User: Which surface of the target does this nanobody cover? The target is a sporulation initiation factor Spo0A C-terminal domain-containing protein from Lachnospiraceae.

Target sequence: MHKYQSYERELKKILIHMGITPNYRGYDYIVLAIQLSFENPARLQYVTKELYPVIGKKYRTDWRAVEHSIRVTILRSWESDPTRFEKFLGMRNKEKPSAGKFLAALYAYLLIEFEEEAI

Starting nanobody: QVQLVESGGGLVQPGGRLRLSCAASGFTRRLLSTQWYRQSPGTERELVAAIYLFKSGPDYGDSVKGRFTISRDNAKTTVYLEMNSLKPEDTATYYCSAADVFNDYWGRGTQVTVSS

Modelled complex:
């Protein structure tokens, strides 16, 4: 039974592959954002009310700083390899992804690849 | 062990049709996308059509919209490109491509020639 597969290991491999490394604050925020989304997927529909403030409380900063750090981290990664983001998000016009869209796609990928045990 | 194998290319007259197939095997990760690209000598490779895991519906290059259709079989191991109303400008080598989260994969290509 593999319902508790190592989605965190795959998540970290994906982030590092994208140049998002553990020494950046955005890395920690993205990892926590995905953990919170597995706990309650509805958070991805209400990121400014249900996701970023929870992360901000943990790291003693406000939700706008959390969103900004994630956005800057995603932008840096996208600028280094835009094609990866296009294939991941299904984007054609080379527009940079929003933080919310990136988190949702990353969560959905991990959900499909890894199953959680039913509660 | 990963393979993409294209078939179905050939010589066809203008206004004709062809169906390209891409058989995918040996993948250990879920594919994020599967695409058809084409390239004529002296030009850049261009996207023809794509299916994405997280986007509803396919994408098409502007020059083939309405004439070409990308589809996938029920087993999701073969991807097709239905090409209708072919023009001399569609003459190119057509490549099947796929991507997982870490890697891009390419087939060897199949030639399509549209000539009277």
């Amino acid at each position: 039974m593999h319902k508790y597969q190592s989605y965190e290991r795959e998540l970290k491999k994906i982030l590092i592959h994208m140049g998002i490394t553990p020494n950046y604050r955005g890395y920690d925020y993205i990892v926590l954002a995905i953990q919170l989304s597995f706990e309650n997927p509805a958070r991805l529909q209400y990121v400014t009310k249900e996701l970023y403030p929870v992360i901000g409380k943990k790291y003693r900063t406000d939700w706008r700083a959390v969103e900004h750090s994630i956005r800057v981290t995603i932008l840096r990664s996208w600028e280094s390899d835009p094609t990866r983001f296009e294939k991941f998000l299904g984007m054609r016009n080379k527009e940079k992804p929003s933080a919310g869209k990136f988190l949702a796609a990353l969560y959905a990928y991990l959900l499909i690849e890894f199953e959680e045990e039913a509660i | 062990q990963v393979q993409l194998v294209e078939s179905g290319g050939g010589l066809v007259q203008p206004g004709g049709r062809l169906r390209l197939s891409c058989a995918a095997s040996g993948f250990t990760r879920r594919l994020l996308s599967t695409q058809w690209y084409r390239q004529s000598p002296g030009t850049e490779r261009e996207l023809v059509a794509a299916i994405y895991l997280f986007k509803s519906g396919p994408d098409y290059g502007d020059s083939v919209k309405g004439r070409f259709t990308i589809s996938r079989d029920n087993a999701k191991t073969t991807v097709y490109l239905e090409m209708n109303s072919l023009k001399p400008e569609d003459t190119a080598t057509y490549y099947c491509s796929a991507a997982d989260v870490f890697n891009d994969y390419w087939g060897r290509g199949t030639q399509v020639t549209v000539s009277s």

Model: It covers a mostly helical face. The target's Ile14, Phe88, Tyr109 and Ile112 offer hydrophobic surface, Glu10, Arg84 and Lys87 offer charges, and a neighboring loop carries Gly90 and Arg92. Numbering is sequential along each chain, with no antibody scheme. All structures and binding effects here are computed, and none is measured.

User: With the starting nanobody as the current lead, what does S33V do?

Model: Ser33, in CDR1, only grazes the target's Lys87. Predicted binding stays about level, so the swap is dropped. Valine rests against Lys87, but the binder's Tyr52 loses that residue and its Asp59 loses the target's Arg92, so the changes may cancel.

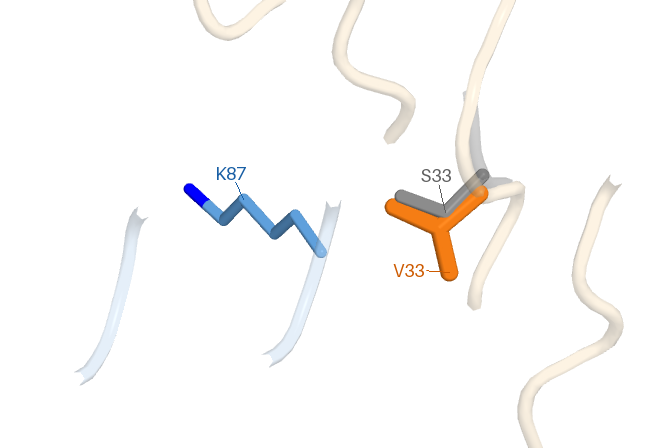
S33V beside target Lys87, with the old side chain gray, the new one orange and target residues blue. The close-ups each come from a single predicted structure, whose polar contacts are dashed; only those that persist from model to model count as bonds in the text.

User: What about L32D, Y52K and F102H together?

Model: Leu32 in CDR1 lies against the target's Phe88 and Tyr109, and Tyr52 in CDR2 against its Lys87 and Gly90. Phe102 in CDR3 covers target Glu10, Lys13, Ile14 and His17. This design comes out far behind in the prediction, with no reliable placement on the target. Making hydrophobic contact residues polar or charged is probably costly, though no single swap can be blamed.

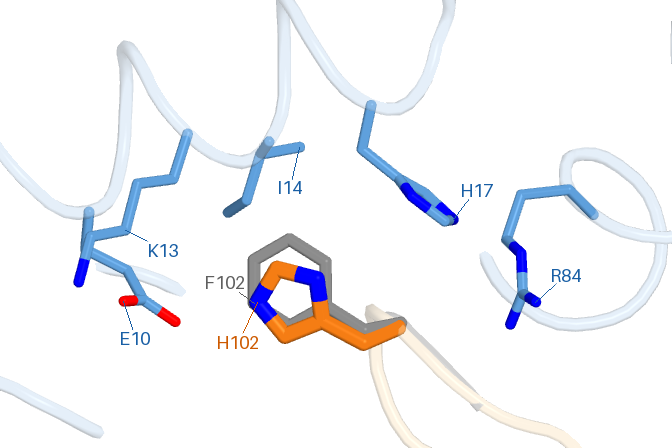
F102H, laid onto the earlier design's pose, near target Glu10, Lys13, Ile14 and His17.

User: And Q35D?

Model: Gln35, in CDR1, brushes the target's Lys87. The predicted effect is neutral, and the current lead stays. The binder's Leu32 picks up Lys87, but aspartate itself hardly reaches it, apparently sitting too far away for a salt bridge.

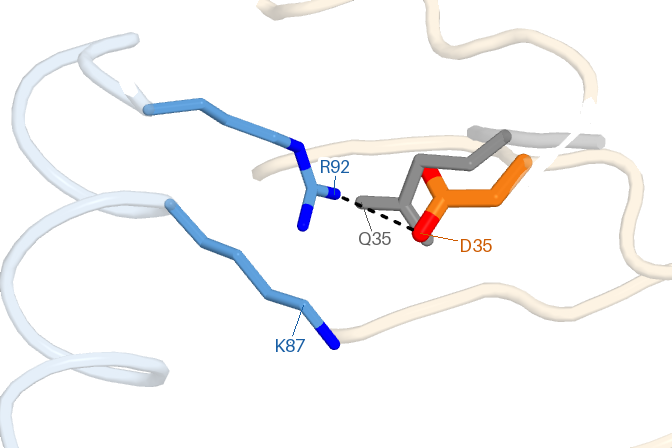
Q35D with target Lys87 and Arg92.

User: How do Y52F, F54Y and K55N fare in CDR2?

Model: Tyr52 touches the target's Lys87 and Gly90, Phe54 its Ala108, Tyr109 and Ile112, and Lys55 its Gly90. The combination underperforms in silico. Phe52 shifts to Gly90 and Arg92, Asn55 stays on Gly90, and Tyr54 keeps only Ile112. The binder's Phe102 also loses a backbone hydrogen bond to target His17. A hydroxyl may fit poorly in the hydrophobic patch around position 54, but the swaps cannot be separated.

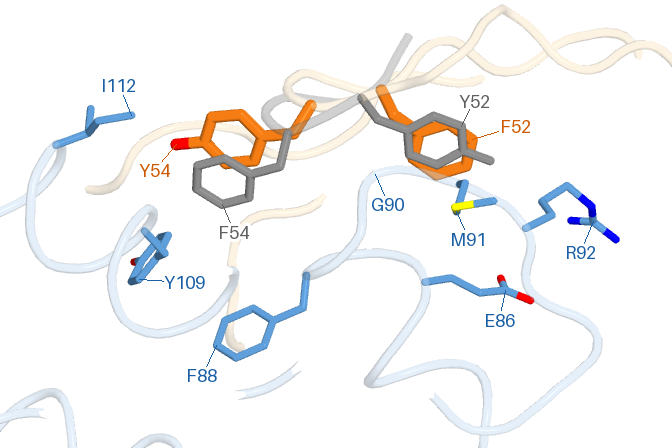
F54Y and Y52F among target Phe88, Gly90, Arg92, Tyr109 and Ile112.

User: What happens with V101T?

Model: Val101, in CDR3, nestles against the target's Ile14 and Tyr109. The design is predicted to bind worse. Threonine keeps Ile14, hydrogen-bonds to Tyr109 and adds a backbone hydrogen bond to target His17. Those bonds probably fail to repay the cost of stripping water from a hydroxyl in a greasy spot.

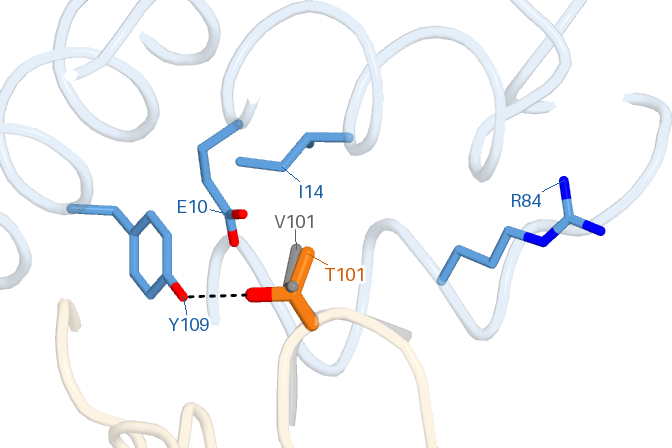
V101T near target Ile14 and Tyr109.

User: And K55L?

Model: Lys55 lies along the target's Gly90. Leucine comes out behind in the prediction. It still touches Gly90, but the binder loses Tyr52's contact with target Lys87 and Phe102's backbone bond to target His17. This loop edge may favor lysine's flexibility and polar tip, though the local contacts don't settle it.

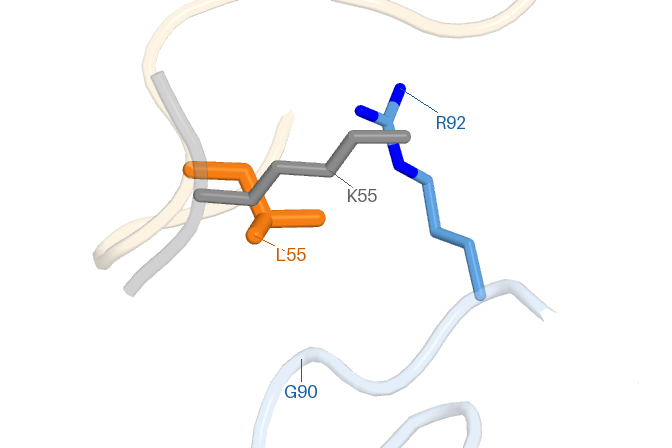
K55L beside target Gly90 and Arg92.

User: What do F54W, D59E and D104E do together?

Model: Phe54 sits on the target's Ala108, Tyr109 and Ile112, and Asp59 touches its Arg92. Asp104, in CDR3, forms salt bridges with target Arg84 and Lys87. The predicted effect is strongly negative, and no dependable complex emerges. Every swap enlarges a side chain, so crowding is plausible, but its source is unclear.

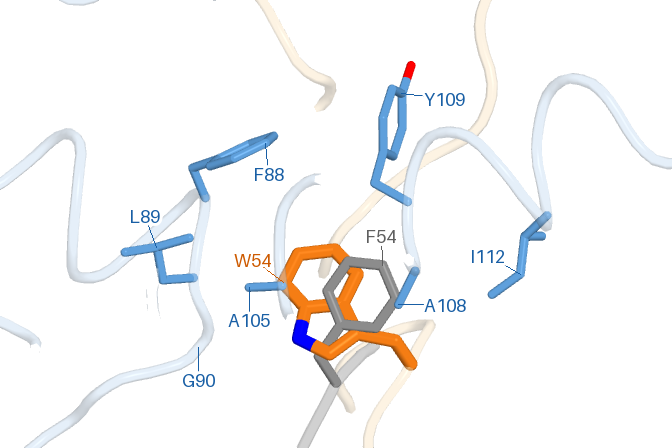
F54W near target Phe88, Ala105, Ala108, Tyr109 and Ile112.

User: Suppose D59E comes with A99R and N103D instead?

Model: Asp59 meets the target's Arg92, while in CDR3 Ala99 touches its Lys87 and Asn103 skims its Arg84. This set is predicted to bind worse. Glu59 forms a salt bridge with Arg92 and Arg99 with target Glu86, while Asp103 makes no lasting contact. The binder's Tyr52, Lys55 and Phe102 each give up an interaction, which may outweigh the new charge pairs.

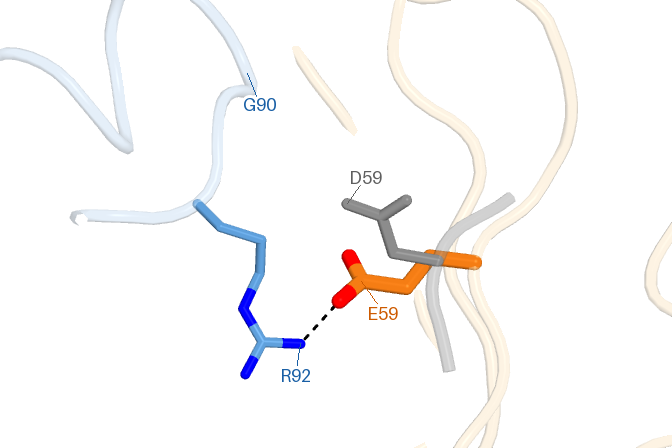
D59E beside target Gly90 and Arg92.

User: How about R30P, F54L and N103T?

Model: Arg30, in CDR1, leans on the target's Ile112 and Glu113. Phe54 covers its Ala108, Tyr109 and Ile112, and Asn103 just reaches its Arg84. This design outperforms in silico and becomes the current lead, carrying all three swaps forward. Pro30 adds target Tyr109 to the old contacts, Leu54 settles on target Ala105 and Ala108, and Thr103 has no steady partner. The binder's Arg29 gains a salt bridge to Glu113, and its Leu53 reaches Ile112. Proline may steady CDR1, though the gain belongs to the set.

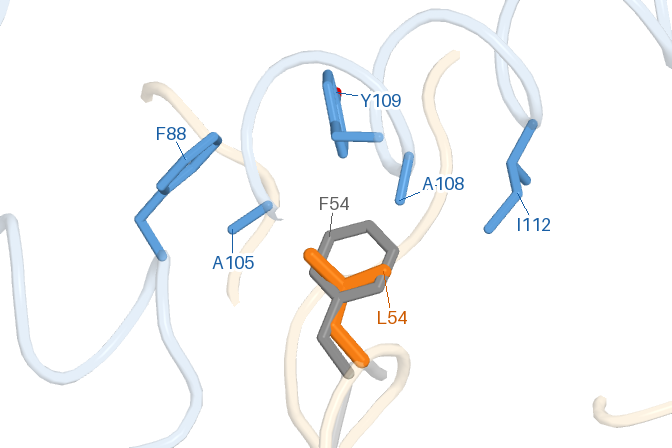
F54L among target Phe88, Ala105, Ala108, Tyr109 and Ile112.

User: What does S33V do on this background?

Model: Here Ser33 has no persistent target contact. The predicted effect is positive, and Val33 joins the current lead. It presses against the target's Lys87, as does the binder's Ala99, while Leu54 gains target Phe88 and Lys55 gains target Leu89. The earlier losses don't accompany it now, so valine's value seems to depend on how the surrounding loops sit.

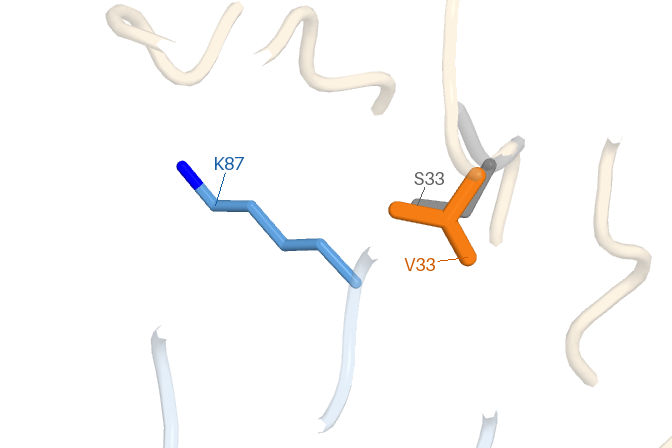
S33V next to target Lys87.

User: And going back with L54F?

Model: Leu54 now contacts the target's Phe88, Ala105, Ala108 and Tyr109. The prediction is essentially unchanged, so leucine stays. Phenylalanine trades Phe88 for Ile112, suggesting that either hydrophobic side chain serves, and that F54L alone may not explain the earlier gain.

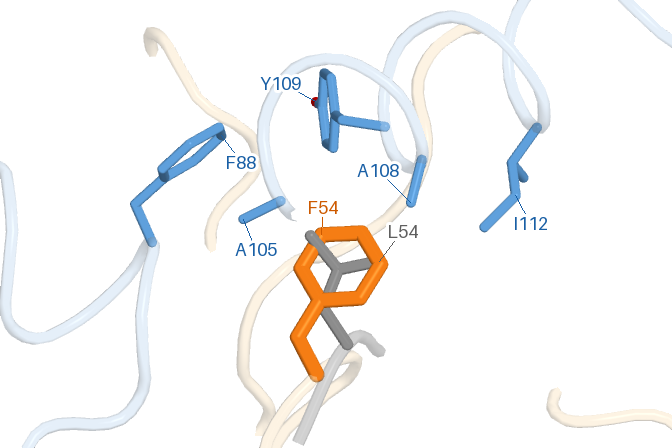
L54F with target Phe88, Ala105, Ala108, Tyr109 and Ile112.

User: What about R29T?

Model: Arg29, in CDR1, forms salt bridges with the target's Glu10 and Glu113, though it lies near the like-charged Lys13. The swap underperforms in silico. Short, neutral threonine only skims those glutamates and target Tyr109, so losing the charge pairing is the likely cost.

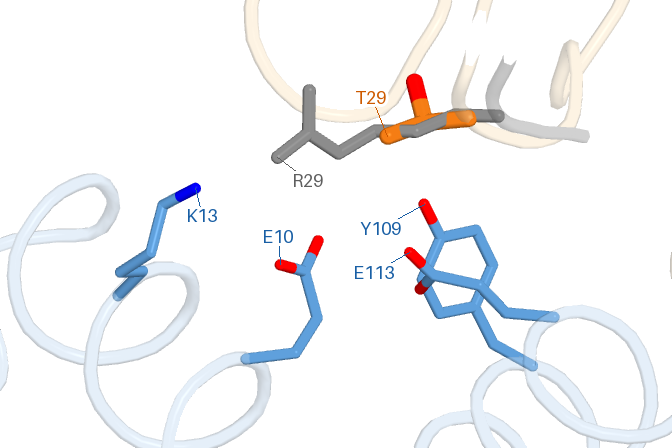
R29T near target Glu10, Lys13, Tyr109 and Glu113.

User: And Y52T?

Model: In the current lead, Tyr52 touches only the target's Gly90. Predicted binding holds steady, and tyrosine is kept. Threonine preserves that contact, while the binder's Val33 and Ala50 reach target Met91 and its Asp62 pairs with target Arg92. The ring appears dispensable.

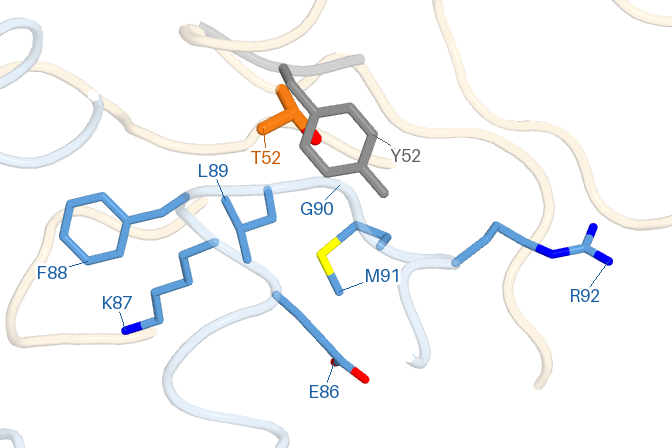
Y52T beside target Gly90, Met91 and Arg92.

User: How does R29K compare?

Model: Arg29 bridges the target's Glu10 and Glu113. Lysine comes out even in the prediction, leaving the current lead in place. It keeps both salt bridges, which, alongside the threonine result, suggests that a long, positive side chain is what counts.

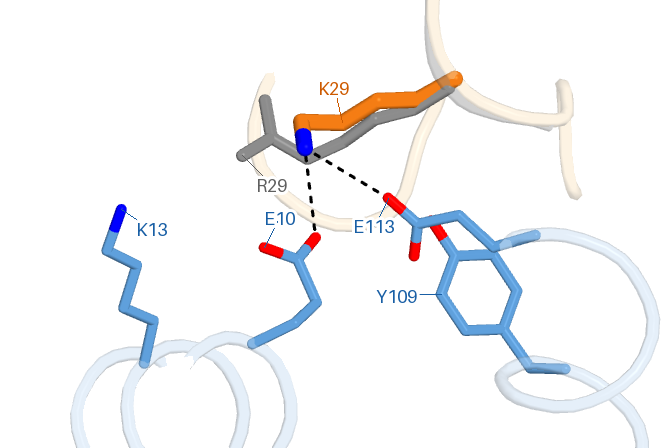
R29K with target Glu10, Lys13 and Glu113.

User: What does L32I do?

Model: Leu32 rests against the target's Lys87, Phe88 and Tyr109. Isoleucine is predicted to bind better and enters the current lead. Its partners are the same, but the binder's Leu53 gains Tyr109 and its Lys55 hydrogen-bonds to the backbone of target Gly90, while some other contacts fade. Branching nearer the backbone may seat the loops better, though the contacts alone don't show why.

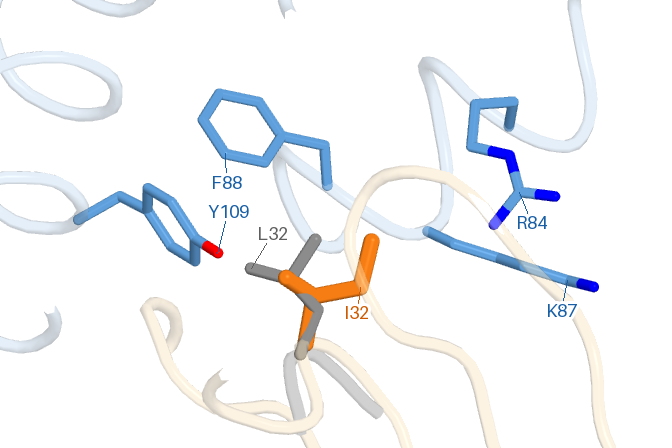
L32I among target Lys87, Phe88 and Tyr109.

User: And I32W, V33Q and D59A together?

Model: Ile32 touches the target's Lys87, Phe88 and Tyr109, Val33 its Lys87, and Asp59 its Arg92. The design falls far behind in the prediction and has no trustworthy binding position. Tryptophan may overfill the site, but the polar glutamine or the missing aspartate could also contribute.

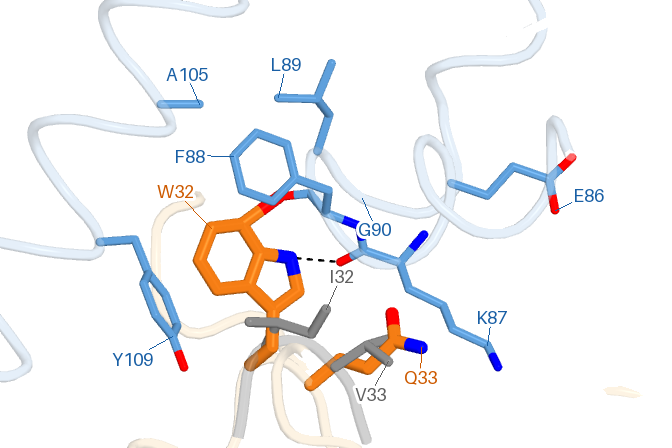
I32W and V33Q near target Lys87, Phe88 and Tyr109.

User: Which design is best overall, and what does this target want?

Model: The best carries R30P, L32I, S33V, F54L and N103T. It is predicted to bind far better than the start, with a confidently modelled interface.

Final nanobody: QVQLVESGGGLVQPGGRLRLSCAASGFTRPLIVTQWYRQSPGTERELVAAIYLLKSGPDYGDSVKGRFTISRDNAKTTVYLEMNSLKPEDTATYYCSAADVFTDYWGRGTQVTVSS

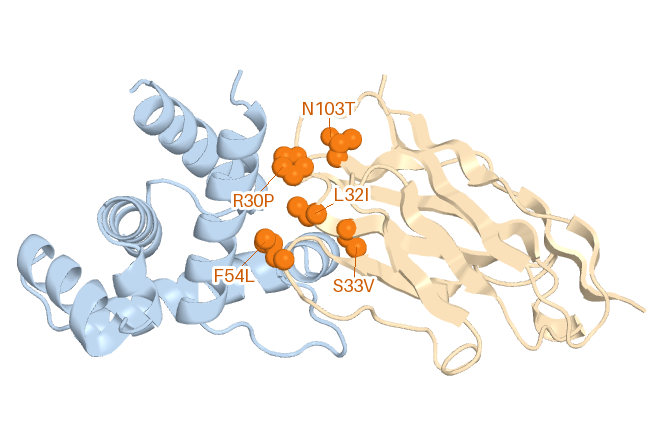
The whole final complex, with the target pale blue, the binder pale orange and side chains that differ from the start as orange spheres.

The predictions favor a compact hydrophobic center. The binder's Pro30, Ile32, Val33, Leu53, leucine or phenylalanine at 54, and Val101 cover the target surface around Lys87, Phe88, Tyr109 and Ile112. Binder Phe102 extends that cover to target Ile14 and His17.

Around this center, they favor arginine or lysine at binder position 29, facing the target's Glu10 and Glu113, and lysine over leucine at 55, beside its Gly90. Binder Asp104 pairs with target Arg84 and Lys87, though it is never changed alone. Positions 35 and 52 tolerate the single swaps tried.

The predictions argue against a hydroxyl at 101 and a short, neutral residue at 29. Aspartate at 32 and tryptophan at 32 or 54 are also suspect, though they appear only in combinations. Extra hydrogen bonds or salt bridges do not by themselves improve predicted binding here.